The starting design is an antibody Fv whose loops gather around a helix end and the adjoining loop of its target, a phosphopantetheine-binding protein from Streptomyces.

Target: MDDEPFFRLIIDMLDELQEAPNTVAALSDPVTGPDINLFDAGLLRSLTVVRLLRALEDHFDVRVPVEQYGMEAFFTLRSIREMMMPLLGAGKQADVK

Starting design: VH: QVQLVQSGAEVKKPGSSVKVSCKASGGKSYDRFISWVRQAPGQGLEWMGWIIHVADKTNYAQKFQGRVIITADESSNTAYMELNSLKSEDTAVYYCAKKELEFLEIDGEHLIKPKDIWGQGTMVTVSS VL: DIVLTQTPLSLPVSLGDQASISCRSSQSLLDSDGITFLHWYLQKPGQSPKLLIYKVSNRASGVPDRFSGSGSGTDFTLKISRVEAEDLGVYFCSQVDENLIRTFGAGTKLELK

Co-folded model of the target and the binder:
């Protein structure tokens, strides 16, 4: 289901942050990985969230308004994607009805 | 580390089209965000558009809207730029560029720095 | 689209000189949170452009500390404290707006007198 390139981007960033060994293996199952709670699994910690946020902002040249989302936005790969997608939303003809 | 290798130079007639490829290799080379920029001889840089493959989104500079198509193929880590209805003023070097990140530890501090990767450029000459 | 105006277009220098390049935008680049996506690139002869400074004042990896960036709003400056031979080339400012639309300045050629 969720063999999404966006999830792979996040997994690569988490792997680079070196919070836990085997991050890629833990999150690569397309059925279960997107909904694993990253904090419960030890794959993301409060201190490291700031680094992940900075990576996302610098990768896309966007500002992430974390005050609007809270920590819950970082609980899973899916919630991170849901936070980011509107920020990338100006692509082609977004206002065409 | 990550490299972008573009297809070779092309000579085209006015009214035709060109499709330039940009293949990413090395490192973790999922093609996620690719921009296309051109540079006419002796001139500055002109942004044409981007594809954010990880979000299935594209956007084009207003000047090229309707003439440019940017695509990506994740399985081959290759992005493409097609420019249609070529004119002599389209003679330029065409670059693809990708934003990467470096994750560094310097003196006990963890730093994240952007690292731009640019292809070598593809010369497209449009002449009758 | 946001227009970036660079001055000067050509900057002749001697090695060891201080150099200063200006970039002025047609509208404020200040994000609601004070973040500005204004970048500087160096293109050396025969090469692709390389990122030099990002978000106004941050040096990219491997960029010497003789390069500094500053500015806000509509006015931005790149300074080189002591020009070296490897610094010669064309400098471009670039901006990214909230819709991820990019524009470039016309470039400033740093060249020997």
């Amino acid at each position: 289901m969720d063999d999404e390139p966006f999830f792979r981007l996040i997994i690569d960033m988490l792997d680079e942050l070196q919070e836990a060994p085997n991050t890629v293996a833990a999150l690569s199952d397309p059925v279960t990985g997107p909904d694993i709670n990253l904090f419960d699994a030890g794959l993301l910690r409060s201190l490291t969230v700031v680094r992940l946020l900075r990576a996302l902002e610098d990768h896309f040249d966007v500002r992430v308004p974390v005050e609007q989302y809270g920590m819950e936005a970082f609980f899973t790969l899916r919630s991170i994607r849901e936070m980011m997608m509107p920020l990338l939303g100006a692509g082609k003809q977004a206002d065409v009805k | 580390q990550v490299q972008l290798v573009q297809s070779g130079a092309e000579v085209k007639k006015p009214g035709s089209s060109v499709k330039v490829s940009c293949k990413a290799s090395g490192g973790k080379s999922y093609d996620r965000f690719i921009s296309w920029v051109r540079q006419a001889p002796g001139q500055g840089l002109e942004w044409m558009g981007w594809i954010i493959h990880v979000a299935d989104k594209t956007n084009y500079a207003q000047k090229f809207q309707g003439r440019v198509i940017i695509t990506a193929d994740e399985s081959s880590n290759t992005a493409y730029m097609e420019l249609n209805s070529l004119k002599s003023e389209d003679t330029a070097v065409y670059y693809c560029a990708k934003k990467e990140l470096e994750f560094l530890e310097i003196d006990g501090e963890h730093l994240i720095k952007p690292k731009d990767i640019w292809g070598q450029g593809t010369m497209v000459t449009v002449s009758s | 689209d946001i227009v970036l105006t660079q001055t000067p277009l050509s900057l002749p220098v001697s090695l060891g000189d201080q150099a200063s390049i200006s970039c002025r935008s047609s509208q404020s680049l200040l994000d609601s949170d004070g973040i500005t996506f204004l970048h500087w690139y160096l293109q050396k002869p025969g090469q692709s452009p390389k990122l030099l400074i990002y978000k106004v004042s941050n040096r990219a990896s491997g960029v010497p500390d003789r390069f500094s960036g500053s500015g806000s709003g509509t006015d931005f400056t790149l300074k080189i404290s002591r020009v070296e031979a490897e610094d010669l080339g064309v400098y471009f400012c670039s901006q990214v707006d909230e819709n991820l639309i990019r524009t470039f300045g016309a470039g400033t050629k740093l060249e020997l007198k």

Binder residues are marked HC (heavy chain) or LC (light chain) and numbered sequentially along each chain; unmarked residues are the target's. The HC loops cover helical residues including His59, Phe60 and Leu88, while the LC meets the loop from Asp61 to Arg63. All structures and outcomes here come from computation, not experiment. Each design is compared with the parent, the best design so far.

## Design 1

Q: What does HC K99Y + HC F103R do?

A: It is far inferior by the score, and the model cannot place the binder reliably. In CDR-H3, HC Lys99 forms a salt bridge with Asp61, and HC Phe103 lies against Met13, Glu16, Leu17 and Ala55. Losing the bridge or putting charge on that mostly nonpolar patch could be responsible.

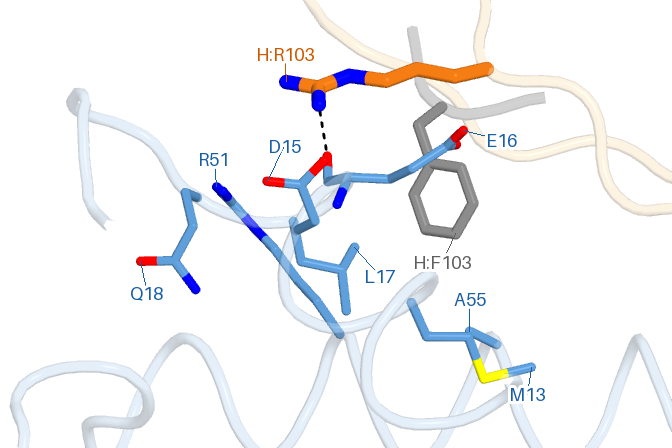
HC F103R near Met13, Glu16 and Leu17, with the old side chain gray, the new one orange and target residues blue. Only one of the repeated predictions is pictured each time, with dashes for its possible hydrogen bonds; the text follows the consensus of the predictions, so the two can differ.

## Design 2

Q: How does HC F103D + LC V96Y fare?

A: The predicted effect is strongly negative, again with no dependable binding arrangement. Aspartate might repel Glu16, while tyrosine might crowd Asp61, which LC Val96 touches from CDR-L3.

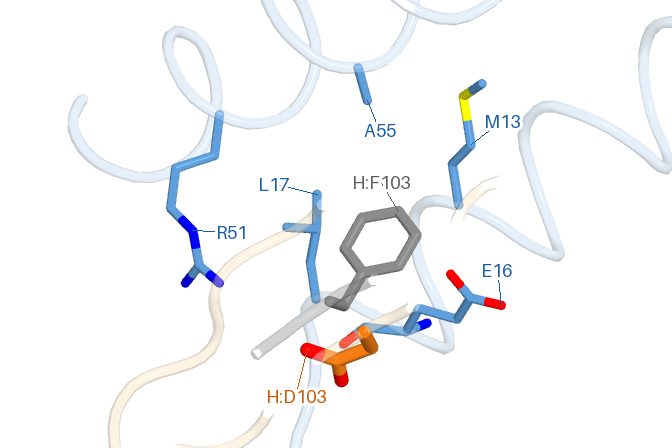
HC F103D near Met13, Glu16 and Leu17.

## Design 3

Q: What about HC F33I + HC F103I?

A: This design is inferior by the score. HC Ile33, in CDR-H1, keeps the Phe60 contact and adds His59, but HC Ile103 retains only Glu16. Smaller, branched side chains may cover these surfaces less well than rings, though neither replacement is tested alone.

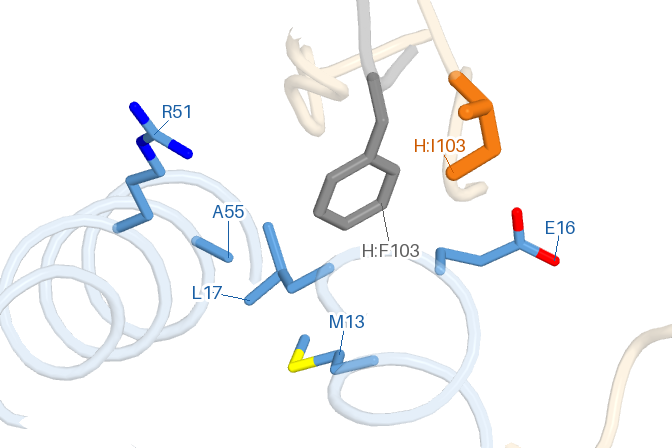
HC F103I near Met13, Glu16 and Leu17.

## Design 4

Q: What happens with LC L100V?

A: The score is about level. The shorter CDR-L3 side chain lets go of Val62 but still reaches Leu88, suggesting that the Val62 contact is dispensable. The parent stays.

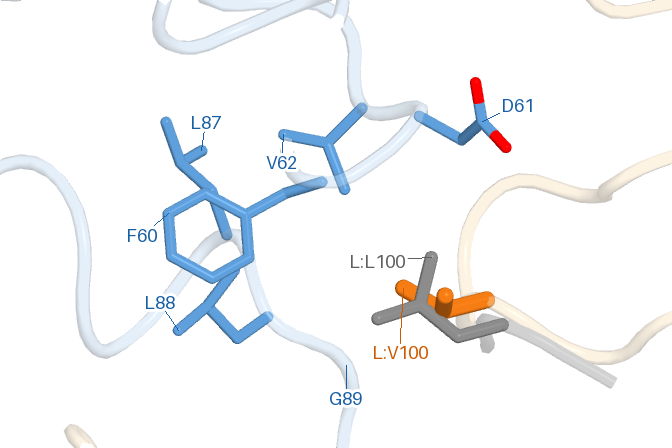
LC L100V near Val62 and Leu88.

## Design 5

Q: How does LC V96L compare?

A: Its predicted effect is negative. Leucine touches Asp61 just as valine does, while CDR-H2 loses some distant contacts, including a backbone hydrogen bond to Lys92. Space beside Asp61 may be tight, but the contacts do not settle it.

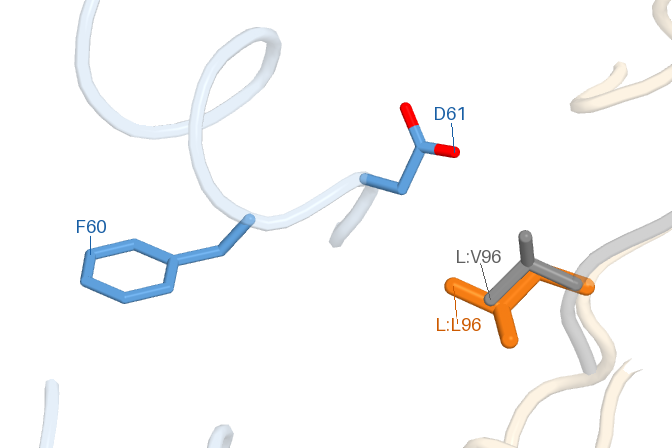
LC V96L near Phe60 and Asp61.

## Design 6

Q: What does HC L101G do?

A: It is inferior by the score. HC Leu101 rests on Ala55, Asp58 and His59, whereas glycine makes no lasting contact. Removing the side chain probably uncovers this helix face and loosens CDR-H3.

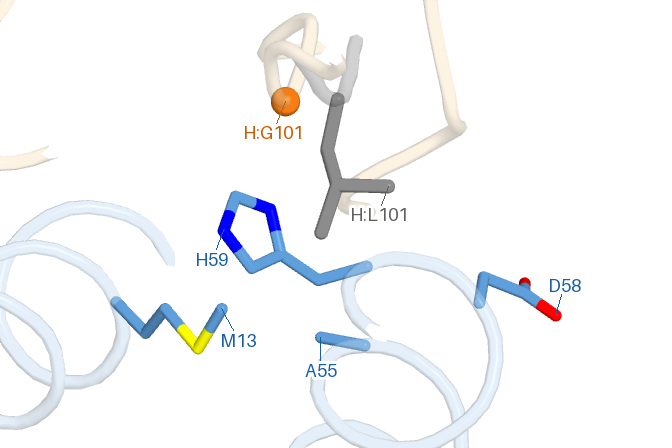
HC L101G near Ala55, Asp58 and His59.

## Design 7

Q: What comes of HC D116E?

A: The design is superior by the score and becomes the parent. Neither acid contacts the target steadily, so the longer one may act by reshaping the base of CDR-H3. HC Leu101 trades Ala55 and Asp58 for Met13, and HC Phe103 gains Asp12.

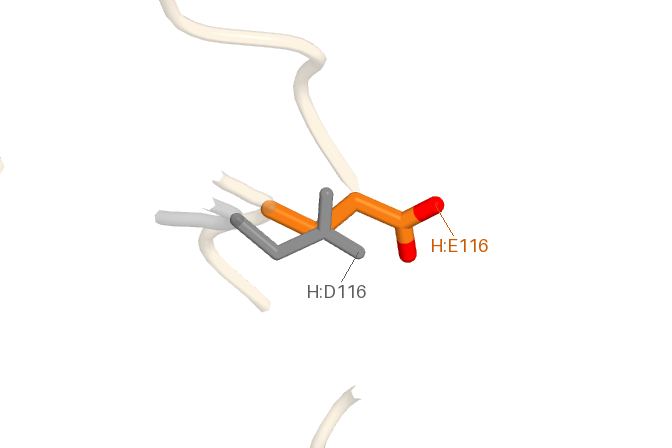
HC D116E, with no target residue close enough to draw.

## Design 8

Q: How does HC I112G + LC F37S fare?

A: The predicted effect is negative. In this parent, HC Ile112 of CDR-H3 covers Met13, Glu16, Leu17 and Ala55; glycine only grazes the target. In CDR-L1, LC Ser37 hydrogen-bonds to Asp61 but gives up the ring's packing along Asp61 to Arg63. The binder shifts, plausibly because it loses nonpolar bulk.

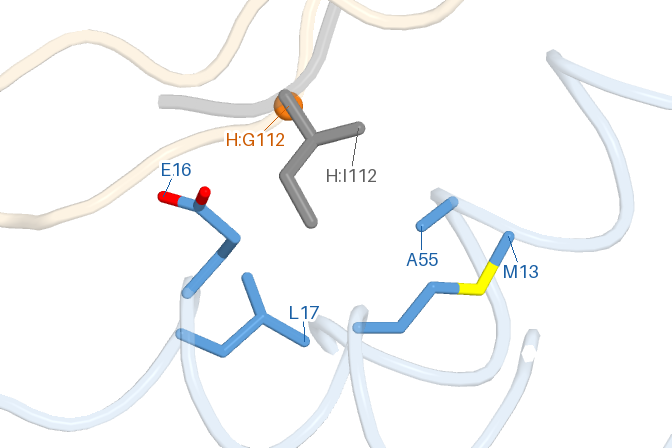
HC I112G near Met13, Glu16, Leu17 and Ala55.

## Design 9

Q: What about HC T58A + HC L111I?

A: The predicted effect is neutral, so neither is kept. Alanine loses the CDR-H2 hydrogen bonds to Lys92 and packing on Ala94, which suggests that these tail contacts matter little. In CDR-H3, HC Ile111 brushes Glu16 just as leucine does.

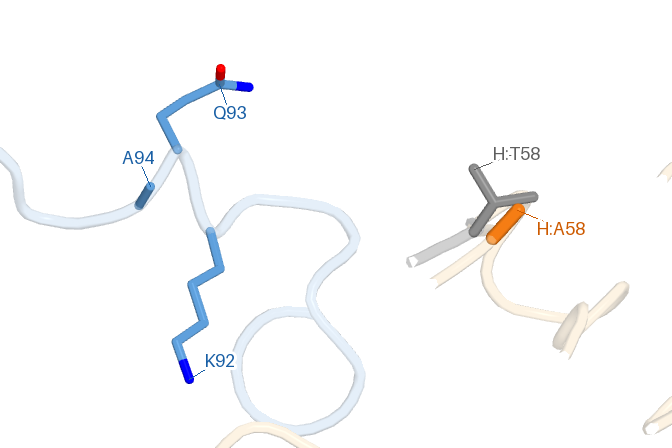
HC T58A near Lys92, Gln93 and Ala94.

## Design 10

Q: What happens with HC D56I?

A: The score hardly moves, and the parent stays. In CDR-H2, aspartate only skims Gln93 and Ala94, while isoleucine packs against Ala94 and forms a backbone hydrogen bond with it. This tail may be too mobile to reward added contact.

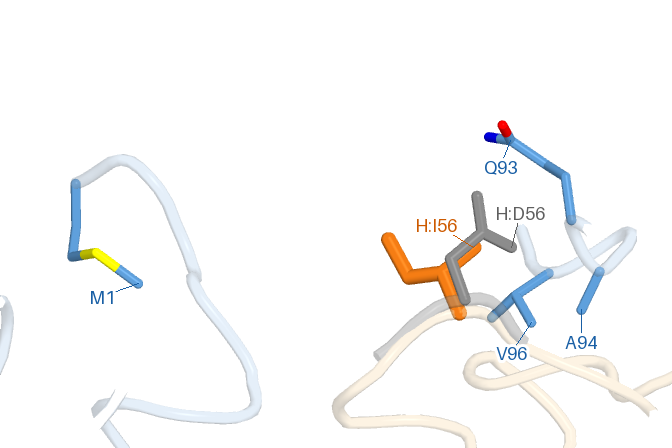
HC D56I near Gln93 and Ala94.

## Design 11

Q: How does HC F33K compare?

A: It is far inferior by the score. Ring packing against Phe60 gives way to a hydrogen bond with its backbone, and HC Ile52 loses Phe60 too. A charged group appears to be a poor substitute in this hydrophobic cluster.

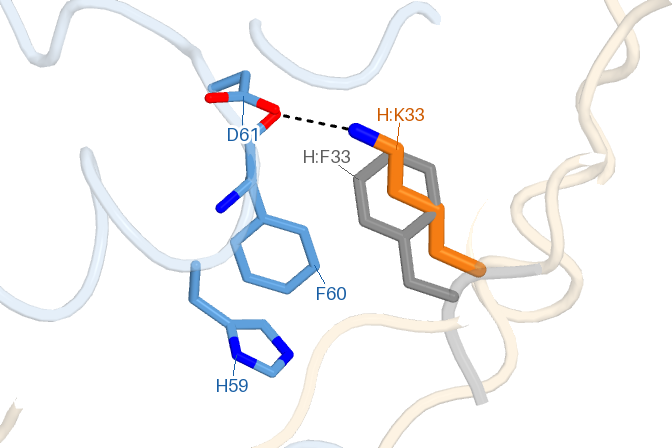
HC F33K near His59, Phe60 and Asp61.

## Design 12

Q: What does HC R32L do?

A: The predicted effect is positive, making this the new parent. Neither side chain holds a target contact, and the only change, HC Asn59 leaving Gly91, does not explain the gain. Leucine might support the shape of CDR-H1 better.

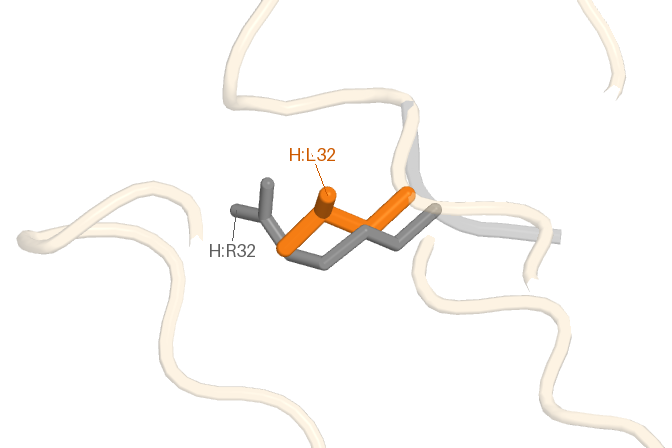
HC R32L, with no target residue close enough to draw.

## Design 13

Q: What comes of HC L104F?

A: It is level with the parent by the score and is not kept. Leucine just grazes Glu16 and phenylalanine finds no steady partner, so this CDR-H3 position seems peripheral.

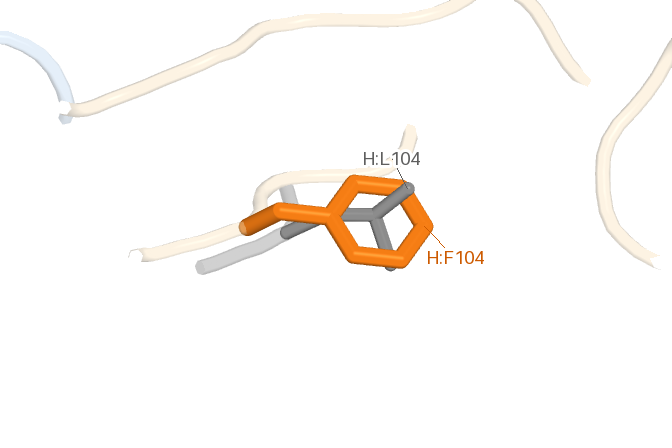
HC L104F, with no target residue close enough to draw.

## Design 14

Q: How does HC F103L + HC P114Q fare?

A: The predicted effect is strongly negative. HC Leu103 keeps Glu16, the ring's only partner in this parent. HC Pro114 packs on Asp58, whereas glutamine merely brushes Asp58 and His59. These small changes hardly explain the drop; losing the ring or proline's rigidity may unsettle CDR-H3.

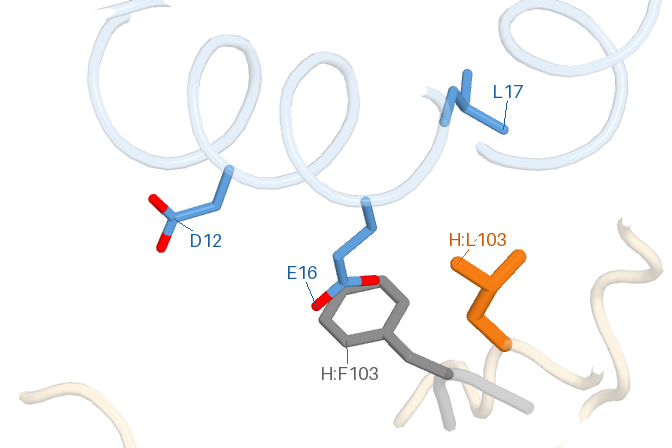
HC F103L near Asp12, Glu16 and Leu17.

## Design 15

Q: What about HC K57T + LC I101R?

A: This design is superior by the score and takes over as parent. In CDR-H2, threonine keeps lysine's Gly89 contact, adds Ala90 and hydrogen-bonds to the Leu88 backbone. A short polar side chain may suit this helix end. LC position 101, in CDR-L3, has no steady contact before or after, but an indirect contribution remains possible.

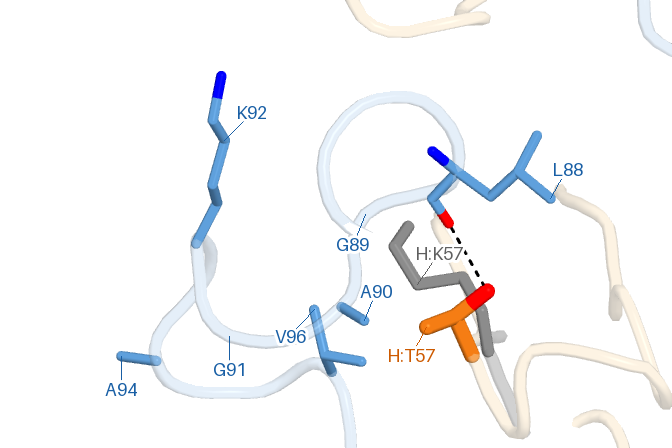
HC K57T near Leu88, Gly89 and Ala90.

## Design 16

Q: What happens with HC L101I?

A: The predicted effect is neutral, and the parent stays. Isoleucine adds Ala55 and Asp58 to the His59 contact, while HC Lys99 loses a hydrogen bond to the Asp58 backbone. Unlike glycine, either isomer seems bulky enough.

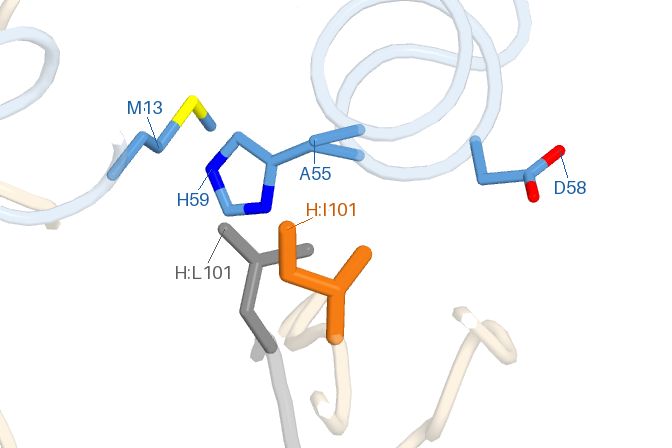
HC L101I near Ala55, Asp58 and His59.

## Design 17

Q: How does LC Y54P compare?

A: The score is much the same, so it is not adopted. This framework tyrosine only skims Asp58, and proline makes no steady contact, suggesting little is at stake for the interface here.

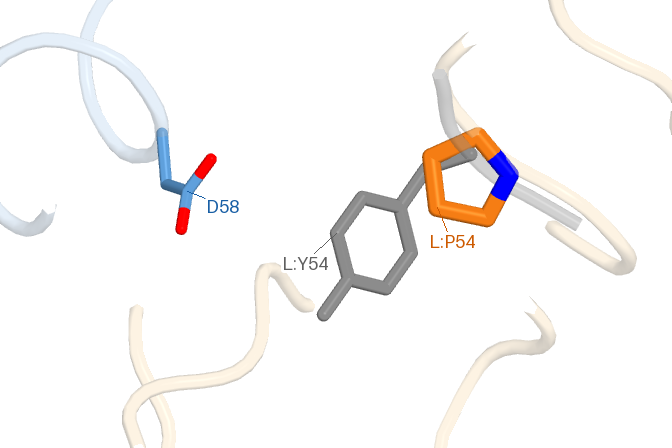
LC Y54P near Asp58.

## What the target wants

The best overall is design 15, carrying HC R32L + HC K57T + HC D116E + LC I101R. It is far superior to the start by the score, and its interface is modelled with confidence.

Final design: VH: QVQLVQSGAEVKKPGSSVKVSCKASGGKSYDLFISWVRQAPGQGLEWMGWIIHVADTTNYAQKFQGRVIITADESSNTAYMELNSLKSEDTAVYYCAKKELEFLEIDGEHLIKPKEIWGQGTMVTVSS VL: DIVLTQTPLSLPVSLGDQASISCRSSQSLLDSDGITFLHWYLQKPGQSPKLLIYKVSNRASGVPDRFSGSGSGTDFTLKISRVEAEDLGVYFCSQVDENLRRTFGAGTKLELK

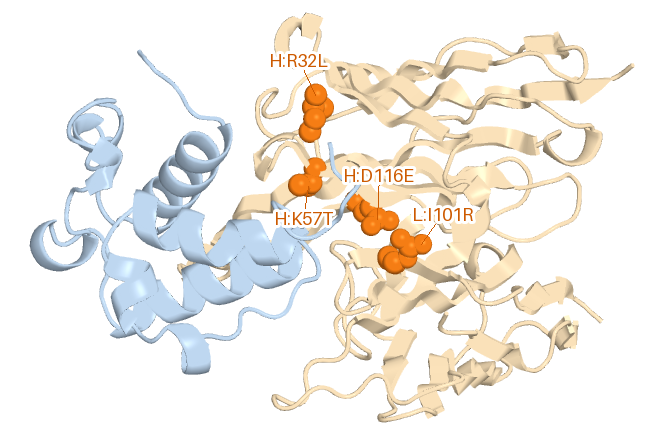
The whole final complex, target pale blue and binder pale orange, with side chains that differ from the start as orange spheres.

The predictions favor hydrophobic cover for Phe60 and Leu88, supplied by HC Phe33, HC Ile52 and LC Leu100, with leucine or isoleucine at HC 101 against His59. The modelled interface also pairs charges: HC Lys99 and LC Arg102 with Asp61, LC Lys55 with Asp58, LC Asp33 with Arg63, and HC Lys28 with Asp12. None of these is tested alone.

They also favor keeping HC Phe103, HC Ile112, HC Pro114 and LC Phe37, and placing threonine at HC 57, although that evidence comes entirely from paired replacements. Positions without target contact deserve attention, since HC Leu32 and HC Glu116 each improve the score.

The changes to avoid, by these predictions, are lysine at HC 33, glycine in place of CDR-H3 packing residues, and extra bulk at LC 96. More contact with the tail around Ala94 brings no predicted gain.